# Refining a nanobody against a Brassica pentacotripeptide-repeat protein

The target was the Brassica protein annotated as "Pentacotripeptide-repeat region of PRORP domain-containing protein", possibly a single domain of it.

Target sequence: MKNQGSGPNVYAYNALMSGMVKAGIINEAKTLLRKMEENGCSPDVNSHNIILNGFARTGALRRAIEMFEAMKRSGVIKRSGVIKPDGVTYNTLFGCFAHAGMFEEAARMMGEMEDKGFCV

Starting nanobody, numbered sequentially like the target: DVQLVESGGGLVQPGGSLRLSCAASGDTIRGYVMGWYRQAPGKQRELVATILPNGGPYYADSVKGRFTISRDNAKNTVYLQMNSLRPEDTAVYYCNAFRGSSSSGISDYWGQGTLVTVSS

Predicted starting complex, target first:
Amino acid sequence: MKNQGSGPNVYAYNALMSGMVKAGIINEAKTLLRKMEENGCSPDVNSHNIILNGFARTGALRRAIEMFEAMKRSGVIKRSGVIKPDGVTYNTLFGCFAHAGMFEEAARMMGEMEDKGFCV
Amino acid sequence: DVQLVESGGGLVQPGGSLRLSCAASGDTIRGYVMGWYRQAPGKQRELVATILPNGGPYYADSVKGRFTISRDNAKNTVYLQMNSLRPEDTAVYYCNAFRGSSSSGISDYWGQGTLVTVSS
């Protein structure tokens, strides 16, 4: 089913955020993520993964880690729903840790992926 | 635990340069994302620069092109070379050592700070 409203849908917002991340304006993309809910369009896990990947690939690893930990602690109380890390989230951080030379963290990430059943 | 001690702060005229040092003890910095943050009076602490274990740097837009972060793992020390200083760079500068994203959480250590004053 295509978007039935007059405003952008999740796919349109995600495309814009992805473009902003590629242009190096990641903080603005994160602001747009918050505005999605204000505009009646609930972010999905892909919306969050786009921003996470932006932080991870630019070397803002602290921000990526903080965002990941917040995603893990998201509660069911929030009106925007529960956004939990998925296989894409874990693979992004695993690759980021390995590239950065943080091999203990990469190994722990792999263990969490296995525990949650994301590995094939 | 990691103990961090900053040095090299002082009074400098606009357009001048300073080099900050952050000496670490208690553990090696090899596996840590090292960083410099600053806090001006009445402002929140903000990121200045980070450097990954593999040496990849990240800079806030306000300092890009003027500041250079580096690390010397053998000396267990991180540096911030600050060039073309402006009055708005006046702040207490804090060294940070950050790692983790596992079930055991985050390790996040801070120094006591060193004052940089840029004034004519």
């Amino acid at each position: 089913m295509k978007n039935q409203g007059s405003g952008p849908n999740v796919y349109a917002y995600n495309a814009l955020m992805s473009g902003m991340v590629k242009a190096g304006i990641i903080n603005e993309a994160k602001t747009l993520l918050r505005k999605m809910e204000e505009n009646g369009c609930s972010p999905d896990v892909n919306s969050h993964n786009i921003i996470l990947n932006g932080f991870a690939r630019t070397g803002a690893l602290r921000r990526a880690i903080e965002m990941f930990e917040a995603m893990k602690r998201s509660g069911v109380i929030k009106r925007s729903g529960v956004i939990k890390p998925d296989g894409v989230t874990y693979n992004t951080l695993f690759g980021c840790f390995a590239h950065a030379g943080m091999f203990e963290e990469a190994a722990r990430m792999m263990g969490e992926m296995e525990d949650k059943g994301f590995c094939v | 635990d990691v103990q961090l001690v900053e040095s090299g702060g002082g009074l400098v005229q606009p357009g001048g340069s300073l080099r900050l040092s952050c000496a670490a003890s208690g553990d090696t910095i090899r596996g840590y994302v090292m960083g410099w943050y600053r806090q001006a009076p009445g402002k929140q602490r903000e990121l200045v620069a980070t450097i990954l274990p593999n040496g990849g740097p990240y800079y806030a837009d306000s300092v890009k092109g003027r500041f250079t972060i580096s690390r010397d793992n053998a000396k267990n020390t991180v540096y911030l070379q600050m060039n073309s200083l402006r009055p708005e760079d006046t702040a207490v500068y804090y060294c940070n050592a950050f790692r983790g994203s596992s079930s055991s959480g985050i390790s996040d250590y801070w120094g006591q700070g060193t004052l940089v004053t840029v004034s004519s």

The structures and binding effects described here, however plausible, were computed rather than measured.

## N54H and R99K

After N54H and R99K, predicted binding was reduced relative to the starting design, the first baseline. Binder Asn54 in CDR2 had hydrogen-bonded to the backbone of target His99 and Ala100, while Arg99 in CDR3 had formed salt bridges with target Glu104 and Glu105. Lysine keeps the charge but lacks arginine's broad guanidinium group, which may matter for engaging both glutamates. The candidate could not be placed reliably, so its contacts were unknown.

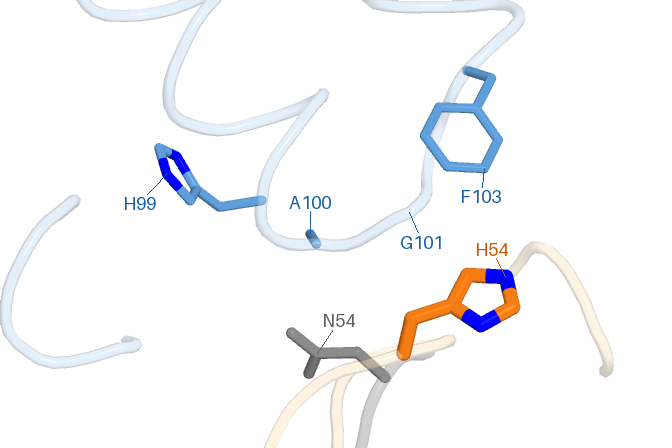
N54H near target His99 and Ala100, with the old side chain gray, the new one orange and target residues blue. These views use one predicted model apiece and draw its polar contacts as dashes; the description keeps to bonds found in a majority of the models.

## R99H and S104D

Carrying R99H and S104D, the binder was predicted to attach less firmly, and its position was uncertain. Histidine, short and mostly neutral, probably could not replace Arg99's salt bridges. Binder Ser104 had no stable contact to lose.

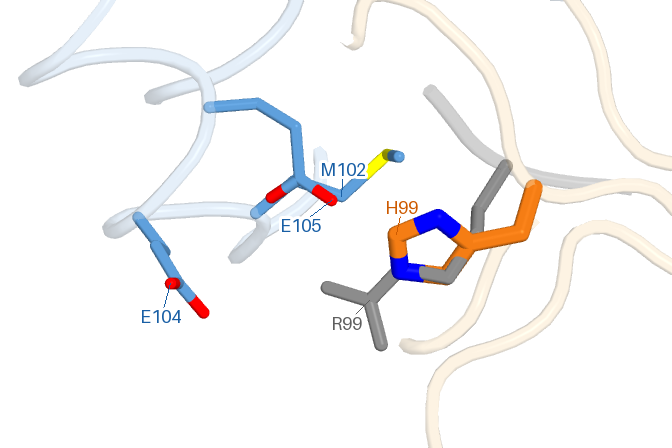
R99H beside target Met102, Glu104 and Glu105.

## F98R and S104R

F98R with S104R was worth a look because it impaired predicted binding. Phe98 in CDR3 had rested against target Arg62 and Ile65. No dependable arrangement emerged, but a second arginine beside Arg62 could have brought repulsion.

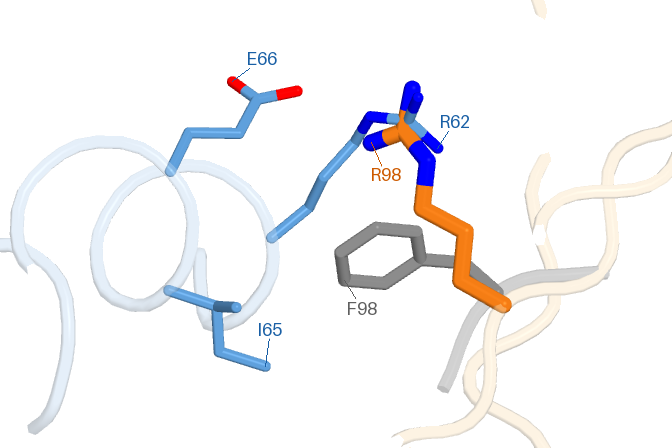
F98R overlaid on the baseline pose, near target Arg62, Ile65 and Glu66.

## V33I and S101W

Against the baseline, V33I with S101W was predicted to bind far better. In CDR1, Ile33 kept valine's contact with target Met102 and also reached Leu61. In CDR3, Ser101 had only grazed target Glu69 and Glu105, whereas Trp101 spread across the target's helical residues Phe68, Glu69, Lys72, Phe97, Arg108, Met109 and Glu112. Both substitutions plausibly buried more nonpolar surface, though their shares could not be separated. This candidate became the baseline.

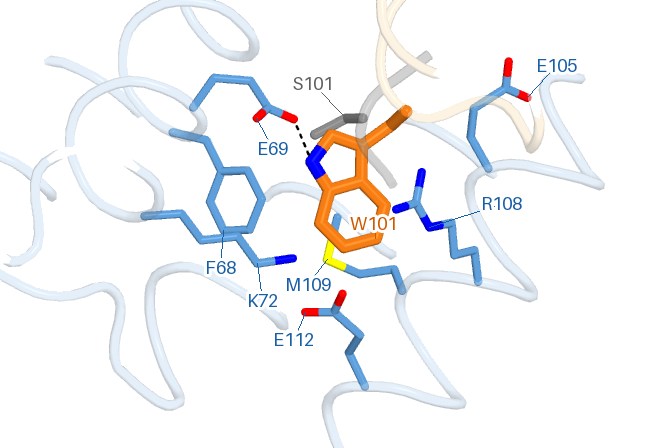
S101W among target Phe68, Glu69, Lys72, Arg108 and Met109.

## Y58R and F98K

Given Y58R and F98K, predicted binding dropped sharply. Tyr58 in CDR2 had lain along target Thr58, Gly59 and Ala60. The complex could not be modelled with confidence, but trading two packed rings for positive charges, one beside target Arg62, probably suited this surface poorly.

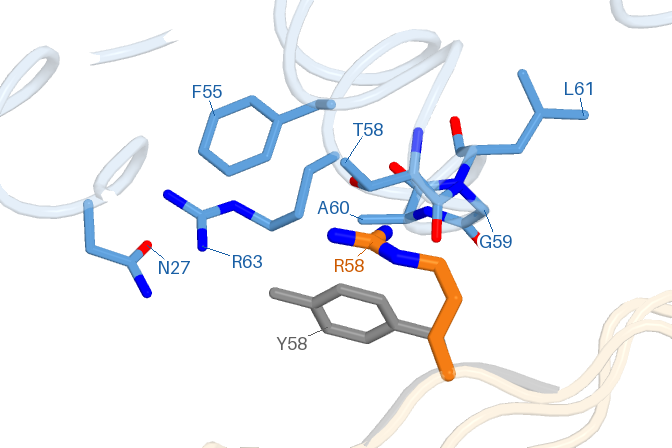
Y58R overlaid on the baseline pose, near target Thr58, Gly59 and Ala60.

## S102H and D108Q

Predicted binding after S102H and D108Q was greatly reduced. In CDR3, His102 preserved serine's backbone hydrogen bond to target Arg108, but Gln108 offered target Arg62 only a hydrogen bond where aspartate had made a salt bridge. Binder Ile33 and Tyr37 gained contacts with that arginine, which perhaps could not make up for the missing charge.

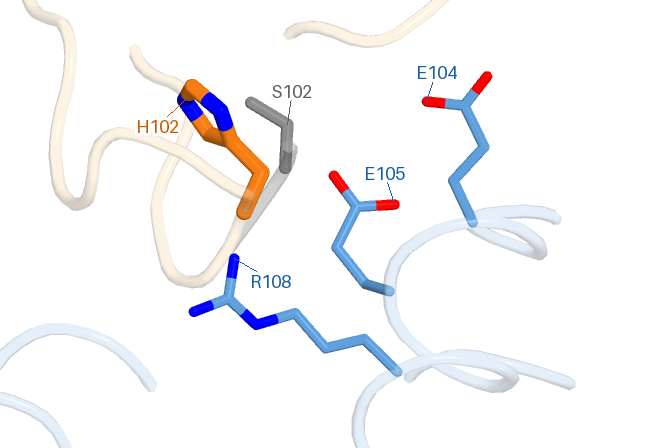
S102H beside target Glu104, Glu105 and Arg108.

## Y58T and D108E

With Y58T and D108E, the binder was expected to hold less firmly. Binder Glu108 kept the salt bridge to target Arg62, which again gained contacts from Ile33 and Tyr37. The new threonine, however, touched only target Gly59, suggesting that tyrosine's wider coverage was useful.

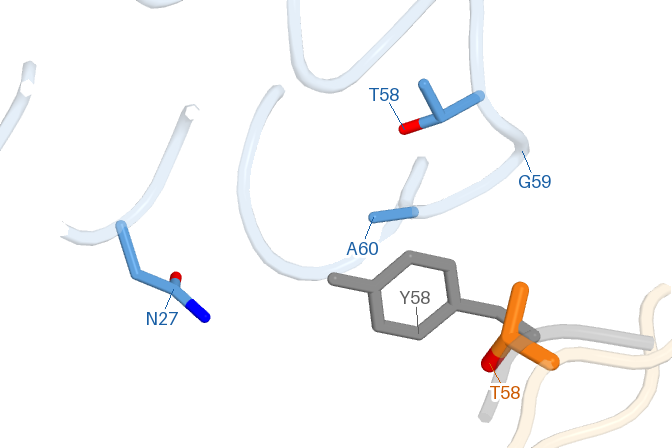
Y58T beside target Thr58, Gly59 and Ala60.

## P53M and D108H

The pairing of P53M and D108H severely impaired predicted binding and left no trustworthy pose. Pro53 in CDR2 had pressed against target Met102, and binder Asp108 had paired with target Arg62. Losing either proline's rigidity or the negative charge could have been responsible.

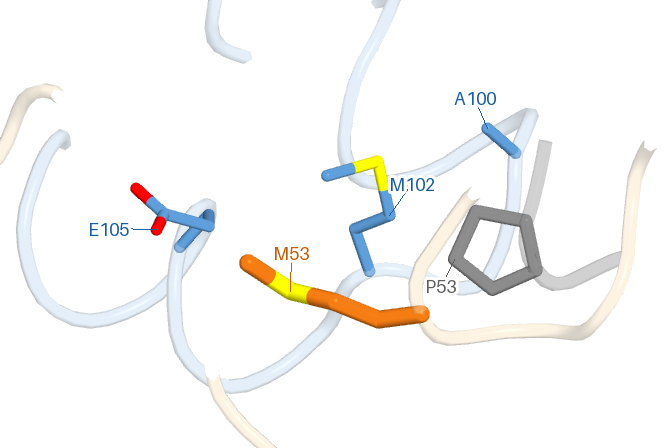
P53M near target Ala100, Met102 and Glu105.

## F98E and W101S

Compared with the baseline, F98E with W101S was computed to be far worse. Two aromatic contacts were removed from CDR3, and the binder's placement became unclear. Glutamate might attract target Arg62, but it is a poor partner for the nonpolar Ile65 nearby.

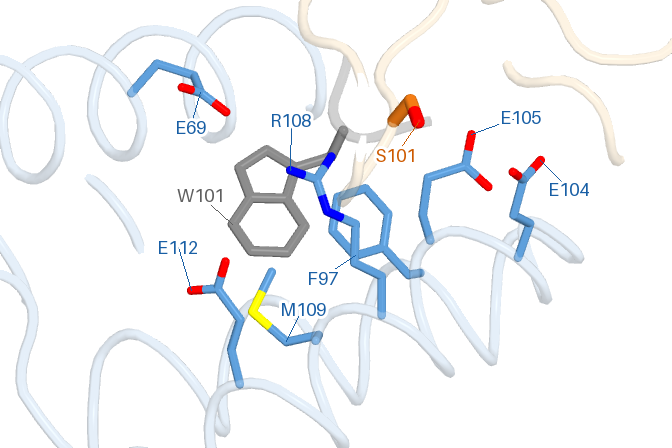
W101S overlaid on the baseline pose, near target Phe97, Arg108 and Met109.

## W101S and I106T

Given W101S and I106T, predicted binding stayed about level, and the baseline was kept. Binder Ser101 retained only target Phe97 from tryptophan's broad footprint, and Thr106 lost isoleucine's contact with target Glu69. These losses did not explain the outcome, which suggested that tryptophan was dispensable in some contexts.

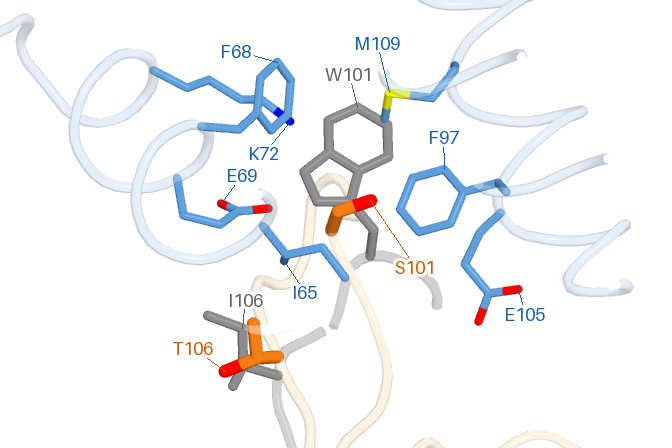
W101S and I106T near target Ile65, Glu69 and Phe97.

## F98L and W101S

After F98L and W101S, predicted binding was much reduced, with no reliable structure to inspect. Leucine is hydrophobic but lacks the flat ring that had met target Arg62 and Ile65. Since W101S had been tolerated alongside I106T, suspicion leaned toward F98L.

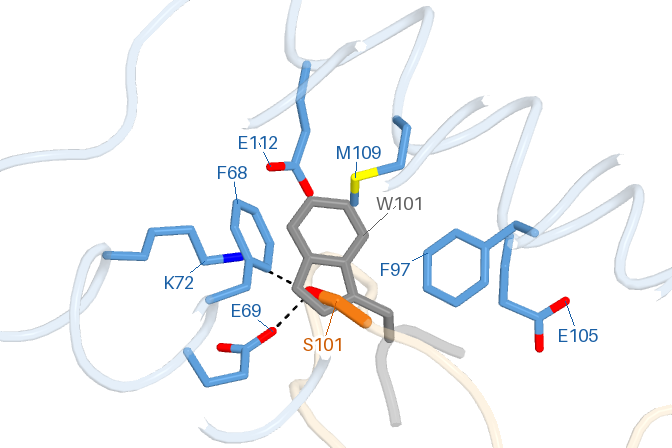
W101S near target Phe68, Phe97 and Met109.

## N54K and F98Y

Carrying N54K and F98Y, the binder was predicted to attach more firmly, and this candidate became the baseline. Lys54 gave up the hydrogen bond to target His99 but kept the backbone pairing and packing with Ala100. Tyr98 met target Arg62 and Ile65, as phenylalanine had. Neither gained a contact that accounted for the improvement.

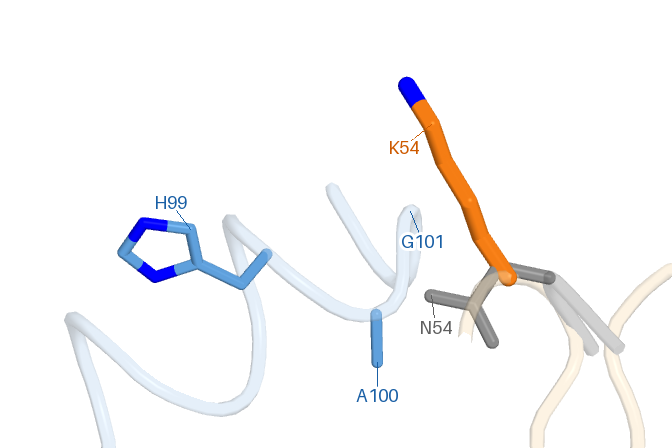
N54K beside target His99, Ala100 and Gly101.

## G100V and S103I

G100V with S103I merited attention because it badly impaired predicted binding. Binder Gly100 had just brushed target Ile65 and Glu69, and Ser103 had no lasting partner. The new geometry was uncertain, but a branched valine may have crowded the interface or prevented a CDR3 bend that glycine allowed.

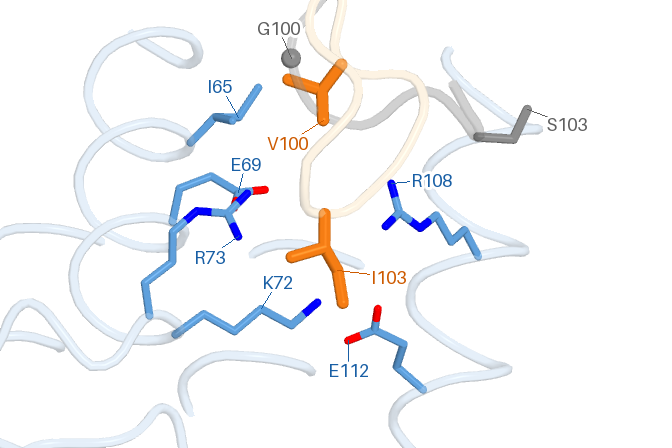
G100V and S103I overlaid on the baseline pose, near target Ile65, Glu69 and Glu112.

## K54Y and S102D

Set against the baseline, K54Y with S102D was predicted to be far worse and gave no credible pose. Binder Lys54 and Ser102 had made backbone hydrogen bonds to target Ala100 and Arg108, respectively. Tyrosine's bulk might have interfered, or the aspartate might have been repelled by target Glu104 and Glu105.

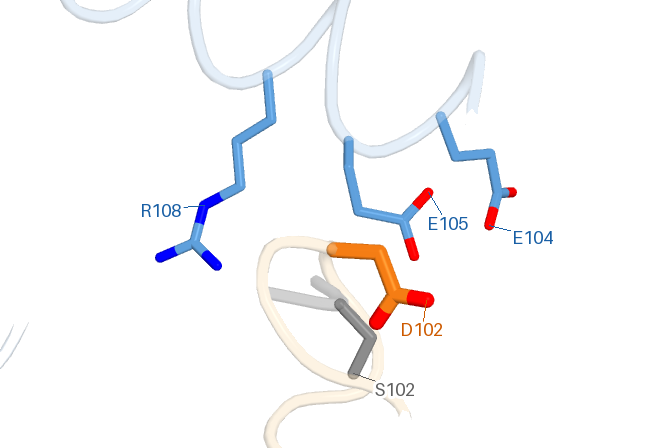
S102D overlaid on the baseline pose, near target Glu104, Glu105 and Arg108.

## I33Q and Y98D

Given I33Q and Y98D, modelled binding fell steeply. Binder Ile33 had covered target Leu61 and Met102, and Tyr98 had covered target Arg62 and Ile65. The new contacts could not be established, but burying polar groups against these largely nonpolar patches was probably costly.

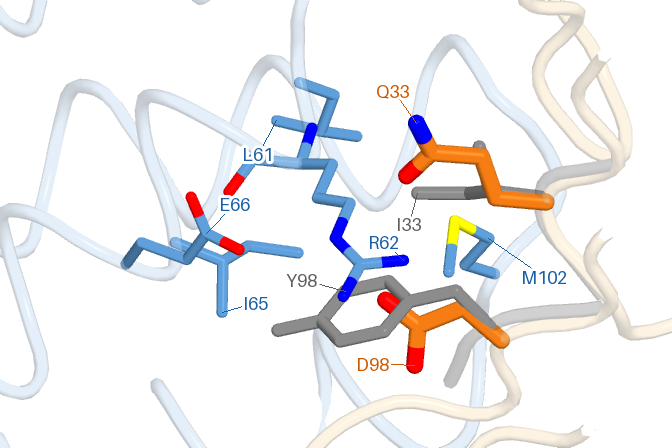
I33Q and Y98D overlaid on the baseline pose, near target Leu61, Arg62, Ile65 and Met102.

## K54A and P57T

Predicted binding after K54A and P57T was reduced. In CDR2, Ala54 retained the backbone bond and packing with target Ala100, while Thr57 lost proline's faint contact with target Thr58. Farther away, binder Trp101 gained a hydrogen bond to target Glu69 and Tyr98 came off target Ile65, hinting at a shifted fit.

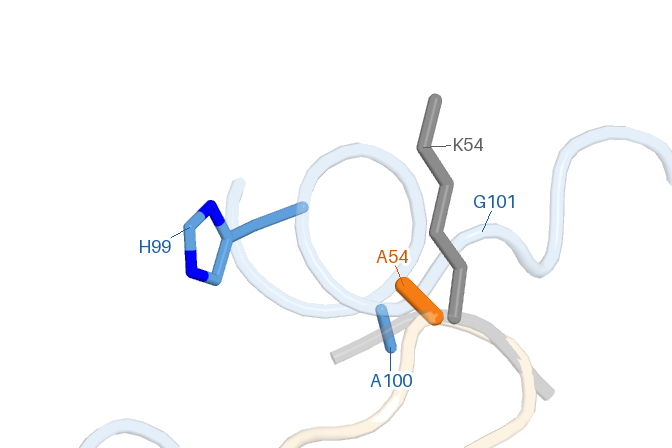
K54A beside target His99, Ala100 and Gly101.

## Y98L and W101S

Bearing Y98L and W101S, the binder was expected to attach far less firmly, and it could not be positioned confidently. Both rings had lain against target helices. The result echoed the earlier leucine candidate, again suggesting that binder position 98 needed more than hydrophobicity.

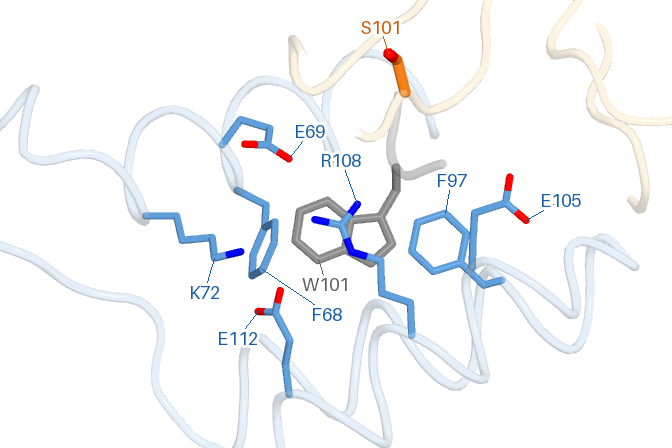
W101S overlaid on the baseline pose, near target Phe68, Phe97 and Arg108.

## K54N and W101S

K54N with W101S was instructive because it impaired predicted binding. Binder Asn54 recovered its bond to target His99, but Ser101 only skimmed target Glu69 and Met109, and binder Ser102 moved its backbone bond from target Arg108 to Glu69. Reduced packing may have contributed, though the earlier tolerance of serine left K54N a suspect too.

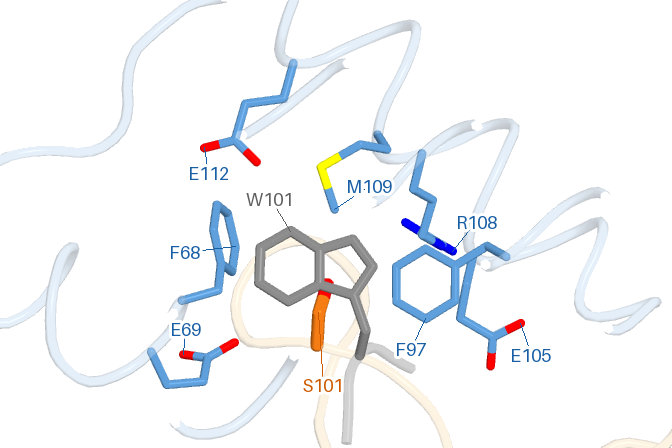
W101S near target Glu69, Phe97, Arg108 and Met109.

## W101V and S102A

Relative to the baseline, W101V with S102A was predicted to bind better, and both substitutions were kept. Val101 covered less of the target than tryptophan but still nestled against Phe97, Arg108 and Met109. Both positions lost their backbone bonds to target Arg108, and Ala102 formed one with target Glu69. Binder Gly100 also gained a backbone bond to target Glu105, and Ser103 a hydrogen bond to target Glu112. The smaller side chains may have let CDR3 settle closer to these glutamates.

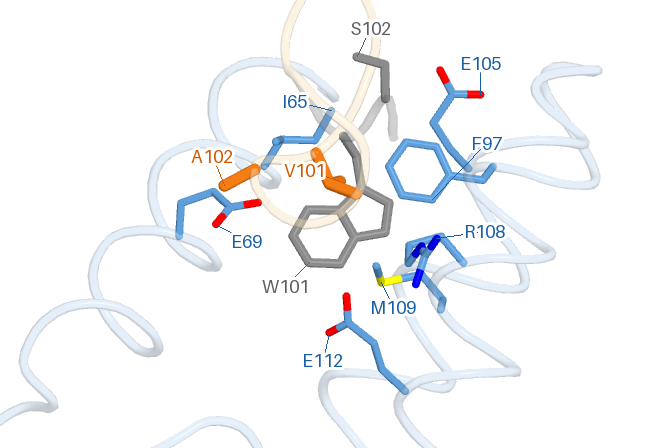
W101V and S102A among target Glu69, Phe97, Glu105, Arg108 and Met109.

## The resulting design

The best design carried V33I, N54K, F98Y, S101V and S102A, and was predicted to bind far better than the start, with a confidently modelled interface.

Final sequence: DVQLVESGGGLVQPGGSLRLSCAASGDTIRGYIMGWYRQAPGKQRELVATILPKGGPYYADSVKGRFTISRDNAKNTVYLQMNSLRPEDTAVYYCNAYRGVASSGISDYWGQGTLVTVSS

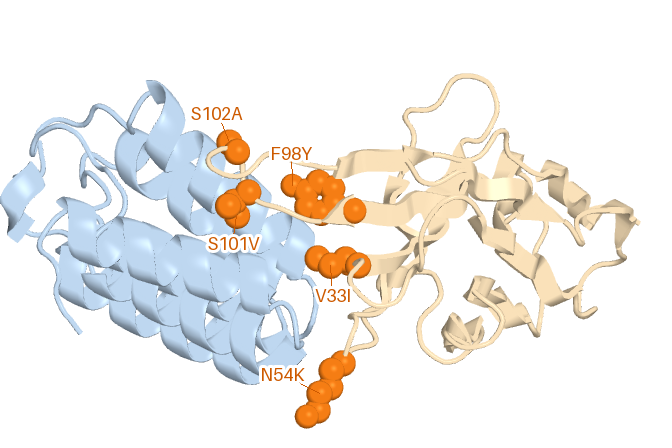
The final complex, with the target pale blue, the binder pale orange and side chains that differ from the start as orange spheres.

## What this target wants from a binder

The predictions favored an aromatic ring at binder position 98 against target Arg62 and Ile65, and a hydrophobic isoleucine at 33 against target Leu61 and Met102. They also favored keeping two charge pairings: binder Arg99 with target Glu104 and Glu105, and binder Asp108 with target Arg62, which binder Asn96 hydrogen-bonded as well. In CDR2, the preferred design used Leu52, Pro53 and Tyr58 for packing, with Lys54 pairing backbone to backbone with target Ala100.

In CDR3, fit seemed to count for more than size. Tryptophan and valine at 101 each featured in a predicted gain, and the best loop combined Gly100, Val101, Ala102 and Ser103, joining compact packing to hydrogen bonds with target glutamates.

The predictions disfavored candidates with charged residues or leucine at binder position 98, glutamine at 33, replacements for Tyr58 or Arg99, no acid at 108, or added bulk at 100 and 103. Because substitutions came in pairs, each of these single-position preferences remains an inference.